Target, a DUF4440 domain-containing protein: MAGYWRSDSLRFVSTQGITYGWQATLDRYRQRYPDAASRGTLRFEIVSTELLSDDSAFLVGRFFLTRPEKGDADGYFTLLWRKIDGAWVIVVDHTG

Starting minibinder: LPNPPFNAVSGSVNYKGKKFEVLAIYGEYDPAPNYSFIFIYKRRLLDLELSYKEGKKLRKLLEENAGKSPEIFLSEESKKEIEKFLKQ

A model of the two together, with the target as the first chain:
Amino acid sequence: MAGYWRSDSLRFVSTQGITYGWQATLDRYRQRYPDAASRGTLRFEIVSTELLSDDSAFLVGRFFLTRPEKGDADGYFTLLWRKIDGAWVIVVDHTG
Amino acid sequence: LPNPPFNAVSGSVNYKGKKFEVLAIYGEYDPAPNYSFIFIYKRRLLDLELSYKEGKKLRKLLEENAGKSPEIFLSEESKKEIEKFLKQ
């Protein structure tokens, strides 16, 4: 969760709904991916990027998850970045 | 959640006197197969996929130099991409 906005306003969006806040998102990741086998090996491809303003950027990507025992997965994701207090952080992560 | 968490890092670097802001995402586990970097210069974006070895060096440089703009060292392949980008 390094590089994510440390705020209750962080949004993580998926087919199962929205998780609000940095800590709640971390807690859900820990519950979903408790060990190395469930976490696997994660590769990315950038599909597109755009500067929306001097302090906001939008990234569309594709992920590829390899898990020899639990099965592979892939999908698309988007990240909204903002520059807050001089640092670029992810403020919205949407996968699904 | 359909994928494991990303890790991200951001910062600034200098390349031949030019300041770039850098955003990166990478996998939670080392060695990750790749790093995805976004270089920002004068409102333009350059996307680079770096090898594990080169990406790890750049990530560590950013982490170790928070609030600074260290000079970046790149492979010849990555230099060609940045030089092409700068010509545009």
């Amino acid at each position: 969760m390094a590089g994510y906005w440390r705020s209750d306003s962080l949004r993580f969006v998926s087919t199962q709904g929205i998780t609000y806040g940095w800590q709640a998102t971390l807690d859900r990741y820990r519950q979903r991916y408790p060990d190395a086998a469930s976490r696997g090996t994660l590769r990315f491809e950038i599909v597109s990027t755009e500067l929306l303003s001097d302090d906001s950027a939008f990234l569309v990507g594709r992920f590829f998850l390899t898990r020899p025992e639990k099965g592979d997965a892939d999908g698309y994701f988007t990240l909204l970045w903002r520059k807050i207090d001089g640092a670029w952080v992810i403020v919205v992560d949407h996968t699904g | 959640l359909p994928n494991p968490p990303f890790n991200a890092v951001s910062g600034s670097v200098n390349y031949k006197g030019k300041k770039f802001e850098v955003l990166a995402i990478y996998g939670e586990y080392d060695p990750a197969p790749n790093y995805s970097f976004i270089f920002i210069y004068k409102r333009r974006l350059l996307d680079l996929e770096l090898s594990y070895k080169e990406g790890k060096k750049l990530r560590k440089l950013l982490e170790e130099n928070a609030g600074k703009s260290p000079e970046i060292f790149l492979s010849e392949e990555s230099k060609k991409e940045i030089e092409k980008f700068l010509k545009q």

All structures and effects described here are model predictions, and none has been tested experimentally.

Candidate 1 put F6M+S69V on the binder: predicted binding up against the starting design. Binder loop residue Phe6 had rested against target Leu42, Phe44 and Leu79; Met6 kept Phe44 and Leu79 and traded Leu42 for Phe77. Nearby, binder Asn3 gained a hydrogen bond to the backbone of target Val13. Flexible methionine may fit this hydrophobic patch better, although Val69, away from the interface, could also have contributed. This became the baseline.

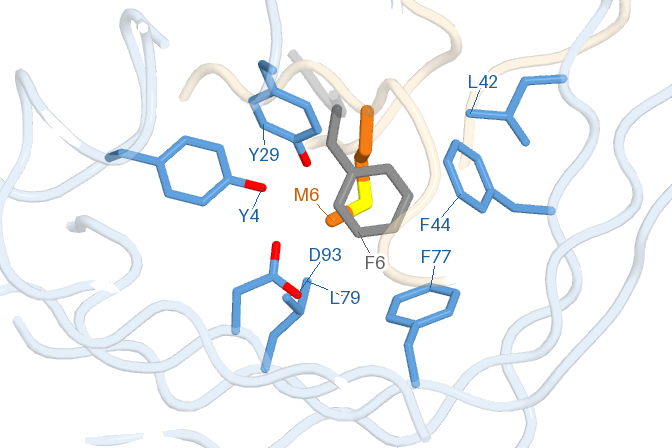
F6M near target Leu42, Phe44, Phe77 and Leu79, with the old side chain gray, the new one orange and target residues blue. These views use one predicted model apiece and draw its polar contacts as dashes; the text counts only contacts that most of the models share.

For candidate 2, the model suggested that P5T left affinity lower than before. Binder Pro5 had nestled among target Tyr33, Arg39, Leu42 and Leu65, whereas Thr5 retained only Arg39. Binder Asn3 also lost its hold on target Phe12, Val13 and Tyr33, so the proline ring probably both filled the site and shaped the loop.

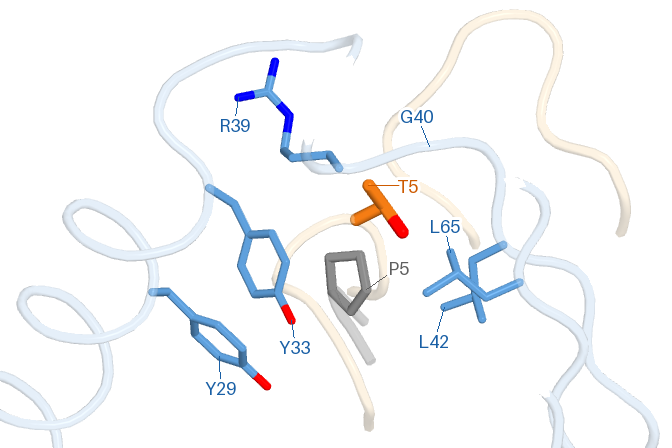
P5T with target Tyr33, Arg39, Leu42 and Leu65.

Candidate 3 carried N7V+I25Y. Predicted outcome: a large loss of affinity. On the binder's second strand, Ile25 had touched target Phe44, Phe77 and Trp81; Tyr25 exchanged Trp81 for Leu59 and Leu79. Binder Val7 lost asparagine's faint contact with target Met1. A bulky ring with a hydroxyl may sit poorly in this nonpolar patch, but the substitutions were not separated.

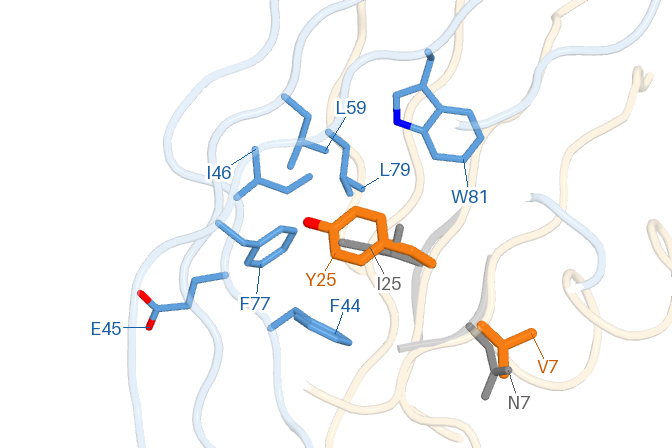
I25Y and N7V with target Phe44, Leu59, Phe77, Leu79 and Trp81.

Candidate 4, bearing E21R+Y26K, was predicted to engage the target far less tightly than the baseline. Binder Glu21, on the second strand, had lain against target Trp88. Arg21 lost that contact and brought a positive charge close to target Lys83, plausibly causing repulsion. Binder position 26 only grazed target Phe44 as either residue, leaving its share unclear.

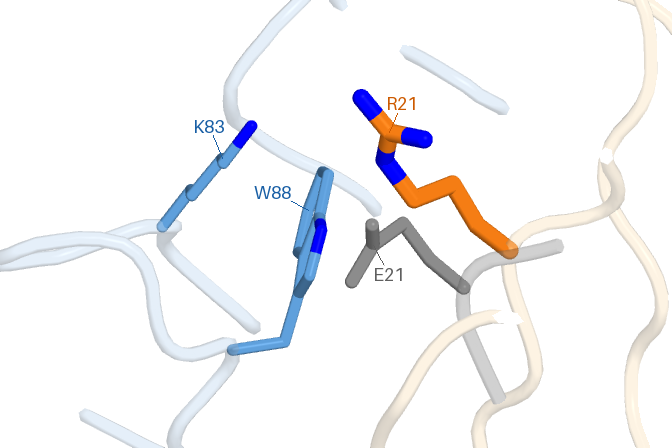
E21R beside target Lys83 and Trp88.

Candidate 5 introduced N7D+Y29W: computed binding flat against the baseline. Binder Asp7 hydrogen-bonded to the backbone of target Met1, which Asn7 had only brushed. In a binder loop, Trp29 leaned on target Arg39, where Tyr29 had skimmed target Ala36 and Gly40. The added contacts brought no net benefit, and neither substitution was kept.

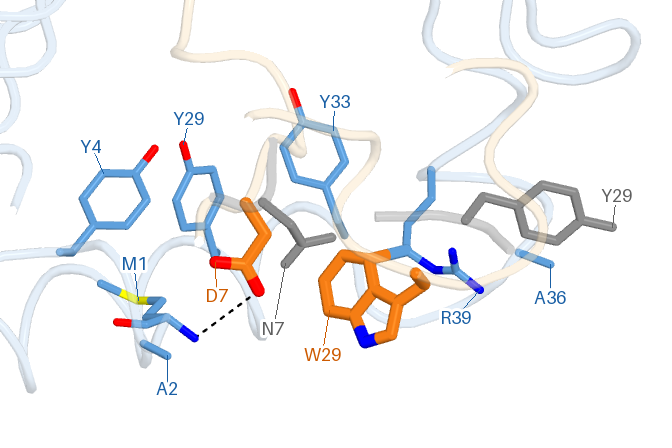
Y29W and N7D with target Met1, Ala36 and Arg39.

In candidate 6, the model indicated that P33S raised affinity. Binder loop residue Pro33 had lain along target Thr41, Leu42 and Arg43. Ser33 instead hydrogen-bonded to the backbone of target Leu42, while binder Asp30 gained a hydrogen bond to target Thr41. Serine can donate a hydrogen bond where proline cannot, which may have suited this target strand. P33S joined the baseline.

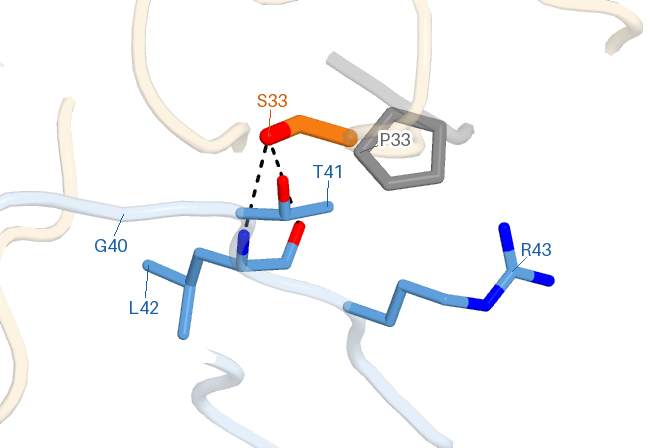
P33S alongside target Thr41, Leu42 and Arg43.

Candidate 7 carried P5Y. Predicted outcome: loss of affinity. Binder Pro5 had touched target Tyr29, Tyr33, Arg39, Leu42 and Leu65, with a backbone hydrogen bond to that Tyr29. Tyrosine kept only Arg39, and binder Asn3 again lost target Phe12 and Val13. With a small and a large replacement faring alike, proline's particular shape seemed to matter.

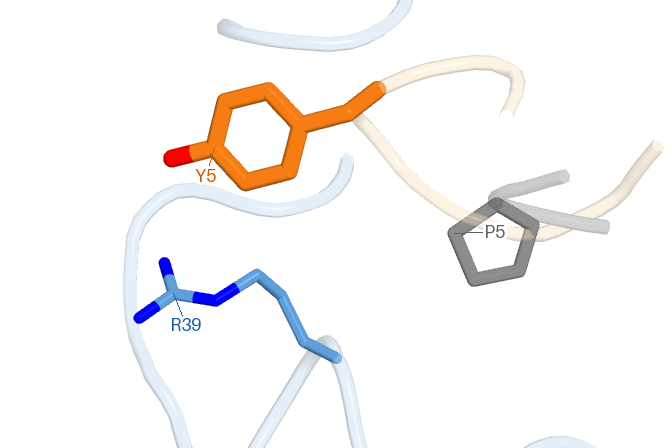
P5Y near target Arg39, with the old binder laid onto the new pose.

Candidate 8, with P2K+E28N, was expected to bind about as tightly as the baseline. Binder Pro2 had made only glancing contacts; Lys2 hydrogen-bonded to target Thr15 and touched Gln16. Binder Asn28 replaced glutamate's contact with target Arg39 by a hydrogen bond to the Gly40 backbone. Lost contacts at binder Asn3 and Pro5 may have offset these loop gains, and the baseline stood.

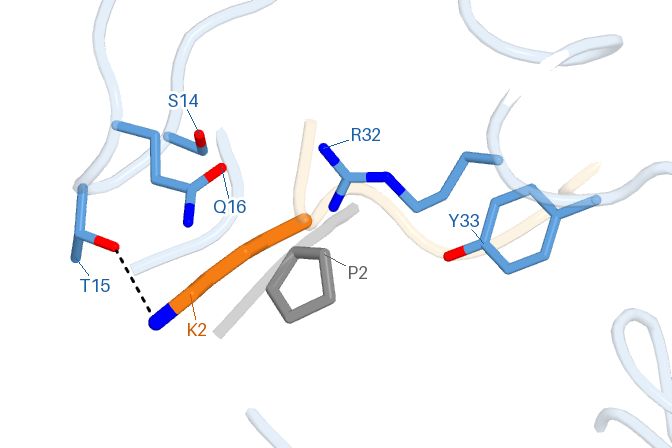
P2K near target Thr15, Gln16, Arg32 and Tyr33.

Candidate 9 put R43Q on the binder: modelled binding essentially level. The salt bridge from binder loop residue Arg43 to target Asp54 became a hydrogen bond from Gln43. A neutral polar partner apparently served as well as a charged one. Arg43 stayed.

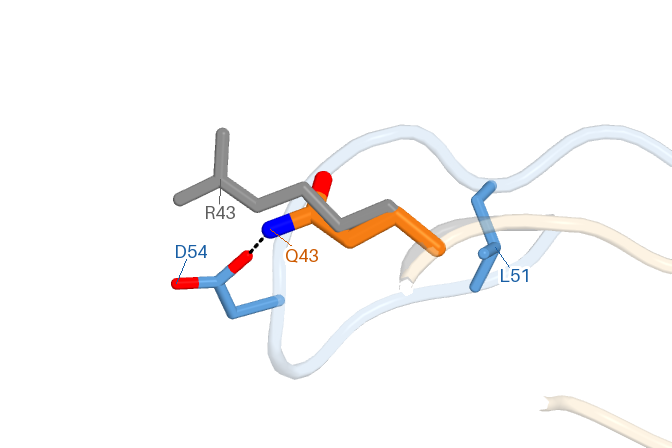
R43Q beside target Leu51 and Asp54.

The model suggested that E21M+E28V, candidate 10, lowered affinity. Binder Met21 touched target Trp88 as glutamate had, while binder Val28 lost the contact with target Arg39. Removing acidic side chains near target Lys83 and Arg39 may have weakened electrostatic attraction, though either substitution could have been responsible.

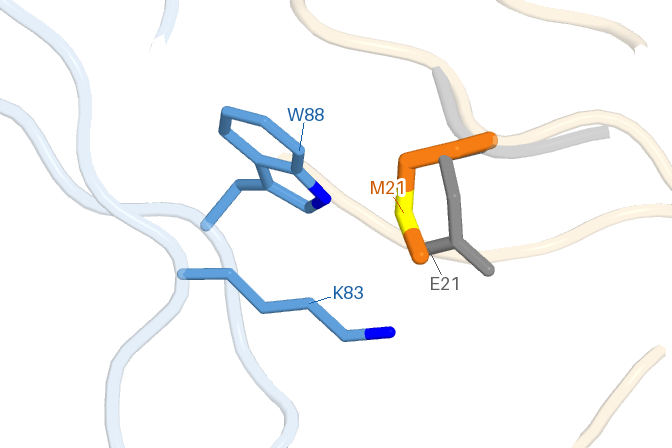
E21M with target Lys83 and Trp88.

Candidate 11 carried P2W+I38Y. Predicted outcome: weaker affinity. Binder Trp2 reached target Gln16, Arg28 and Arg32, beyond proline's light touch. On the third binder strand, Tyr38 met target Thr49 and Leu59 as isoleucine had. However, binder Ser33 lost its hydrogen bond, and binder Leu45 and Asp47 lost contacts with target Glu50 and Thr49, respectively. The larger residue at 38 may have pushed the surfaces apart.

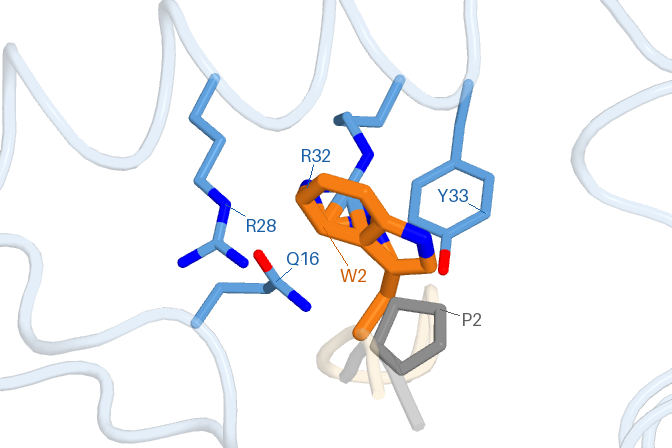
P2W with target Gln16, Arg28 and Arg32.

Candidate 12, bearing N7P+Y26L, was predicted to hold the target much less tightly than the baseline. Binder Pro7 lost a marginal contact with target Tyr29, and binder Leu26 grazed target Phe44 as before. These contacts did not explain so large a drop. Proline may have distorted the first strand, or Tyr26 may have supported the binder's fold; both candidates that replaced it fell sharply.

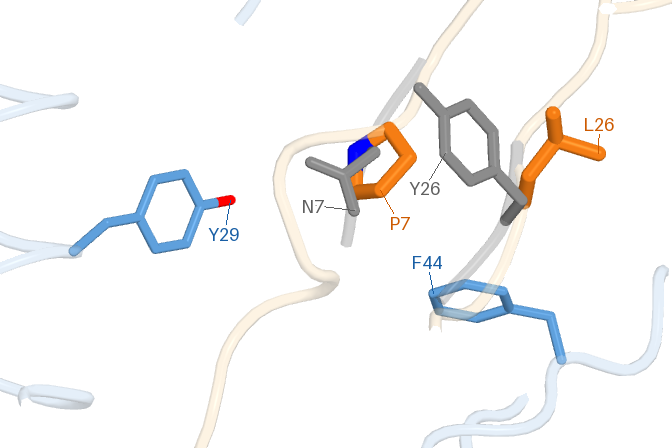
Y26L and N7P near target Tyr29 and Phe44.

Candidate 13 introduced N3L+A32Y: predicted binding down. Binder Asn3 had hydrogen-bonded to target Val13, Tyr33, Asp93 and Thr95. Leu3 gave up that network for nonpolar contacts with target Phe63 and Phe77 and a backbone bond to target Tyr29. Binder Tyr32 also lost alanine's backbone hydrogen bond to target Arg43. The added hydrophobic contact evidently did not repay these combined losses.

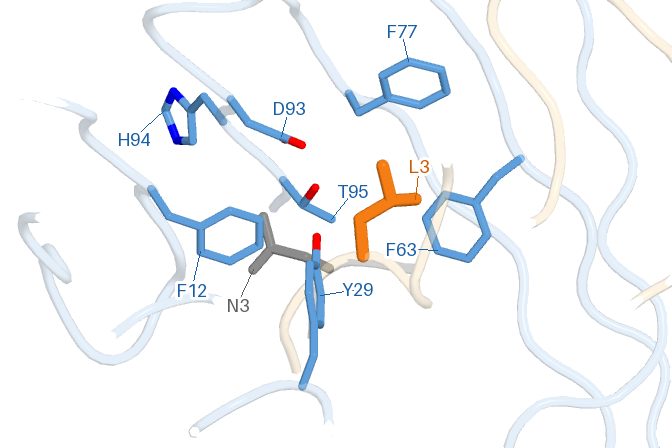
N3L among target Phe12, Phe63, Phe77, Asp93 and Thr95.

For candidate 14, the model put affinity with M6P+E28F below the baseline. Binder Pro6 kept target Phe44 and Leu79 and made a backbone hydrogen bond to Tyr4, but did not reach Phe77 as methionine had. Binder Phe28 added target Tyr29 and Leu42 to the Arg39 contact. Binder Asn3 lost target Phe12 and Val13, hinting that the loop had shifted, though neither substitution was isolated.

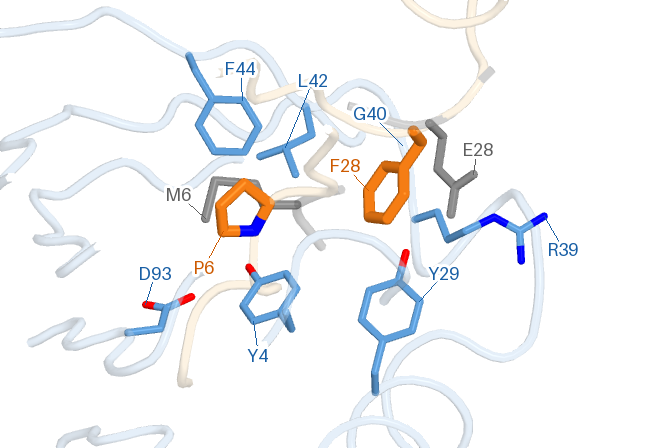
M6P and E28F with target Tyr4, Tyr29, Arg39, Leu42 and Phe44.

Candidate 15 carried L1I+G27R. Predicted outcome: no real change in affinity. Binder Ile1 traded a backbone hydrogen bond with target Thr15 for contacts with Phe63 and Ala73. Binder Arg27, replacing a scarcely engaged glycine, hydrogen-bonded to the backbone of target Arg39 and Gly40. Contacts lost by binder residues 3 to 5 may have cancelled the gain. Neither substitution was retained.

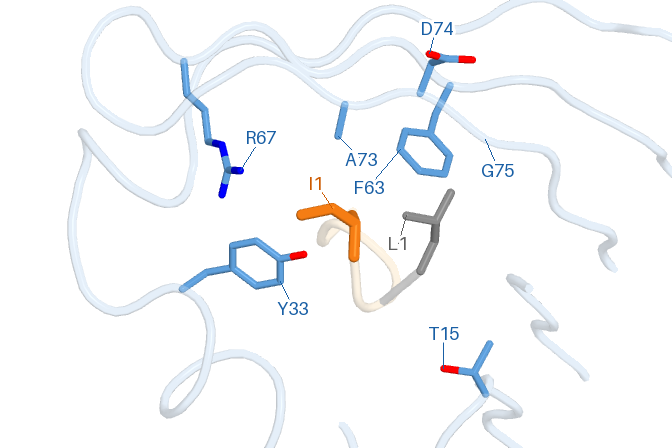
L1I near target Thr15, Phe63 and Ala73.

Candidate 16, with S36A+I38T, was predicted to engage the target more tightly than the baseline. On the third binder strand, Ala36 kept serine's contact with nonpolar target Ile46, while Thr38 only brushed target Thr49 and Leu59, which isoleucine had pressed against. Binder Ile25 gained target Leu79, and binder Asp47 gained target Ile46. Shedding a hydroxyl at 36 or bulk at 38 may have let the sheet settle better. Both were kept.

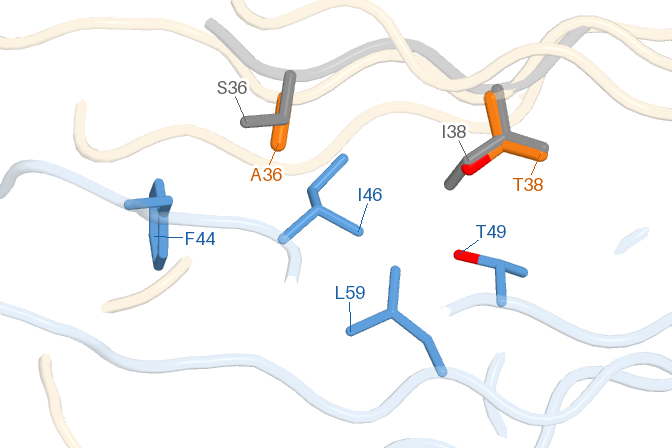
S36A and I38T facing target Ile46, Thr49 and Leu59.

Candidate 16 was the best overall, combining F6M+P33S+S36A+I38T+S69V, with a confidently modelled interface and predicted binding far stronger than at the start.

Final sequence: LPNPPMNAVSGSVNYKGKKFEVLAIYGEYDPASNYAFTFIYKRRLLDLELSYKEGKKLRKLLEENAGKVPEIFLSEESKKEIEKFLKQ

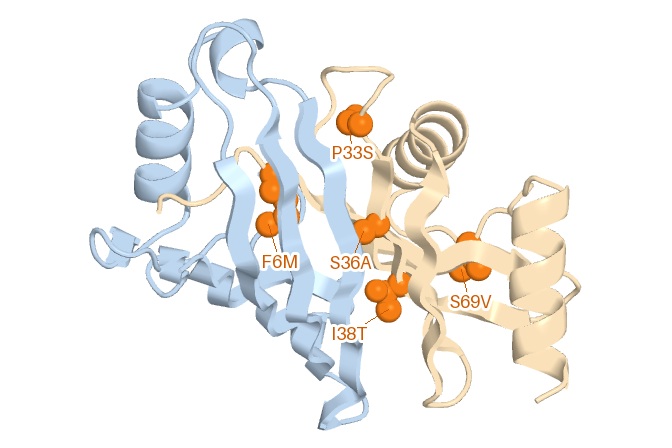
The final complex, with the target pale blue, the binder pale orange and side chains that differ from the start as orange spheres.

The predictions favored a binder whose N-terminal loop placed Asn3 in a hydrogen-bond network with target Val13, Tyr33, Asp93 and Thr95, Pro5 among target Tyr29, Tyr33, Leu42 and Leu65, and a flexible hydrophobe such as Met6 against target Phe44, Phe77 and Leu79. Aliphatic binder residues Leu23, Ile25, Ile40 and Leu45 covered the nonpolar surface that included target Leu51, Phe77, Trp81 and Trp88, though of these only position 25 was varied. The better designs had serine at binder position 33, small side chains at 36 and 38, and glutamate at 21; either arginine or glutamine at 43 could partner target Asp54.

The clearest change to avoid was replacing binder Pro5. Paired substitutions also argued, less conclusively, against replacing binder Asn3 or Tyr26, putting tyrosine at 25 or 38, proline at 6 or 7, or hydrophobes at 28, and placing positive charge beside target Lys83. Extra peripheral contacts brought no predicted gain, and often came with a loosened N-terminal loop.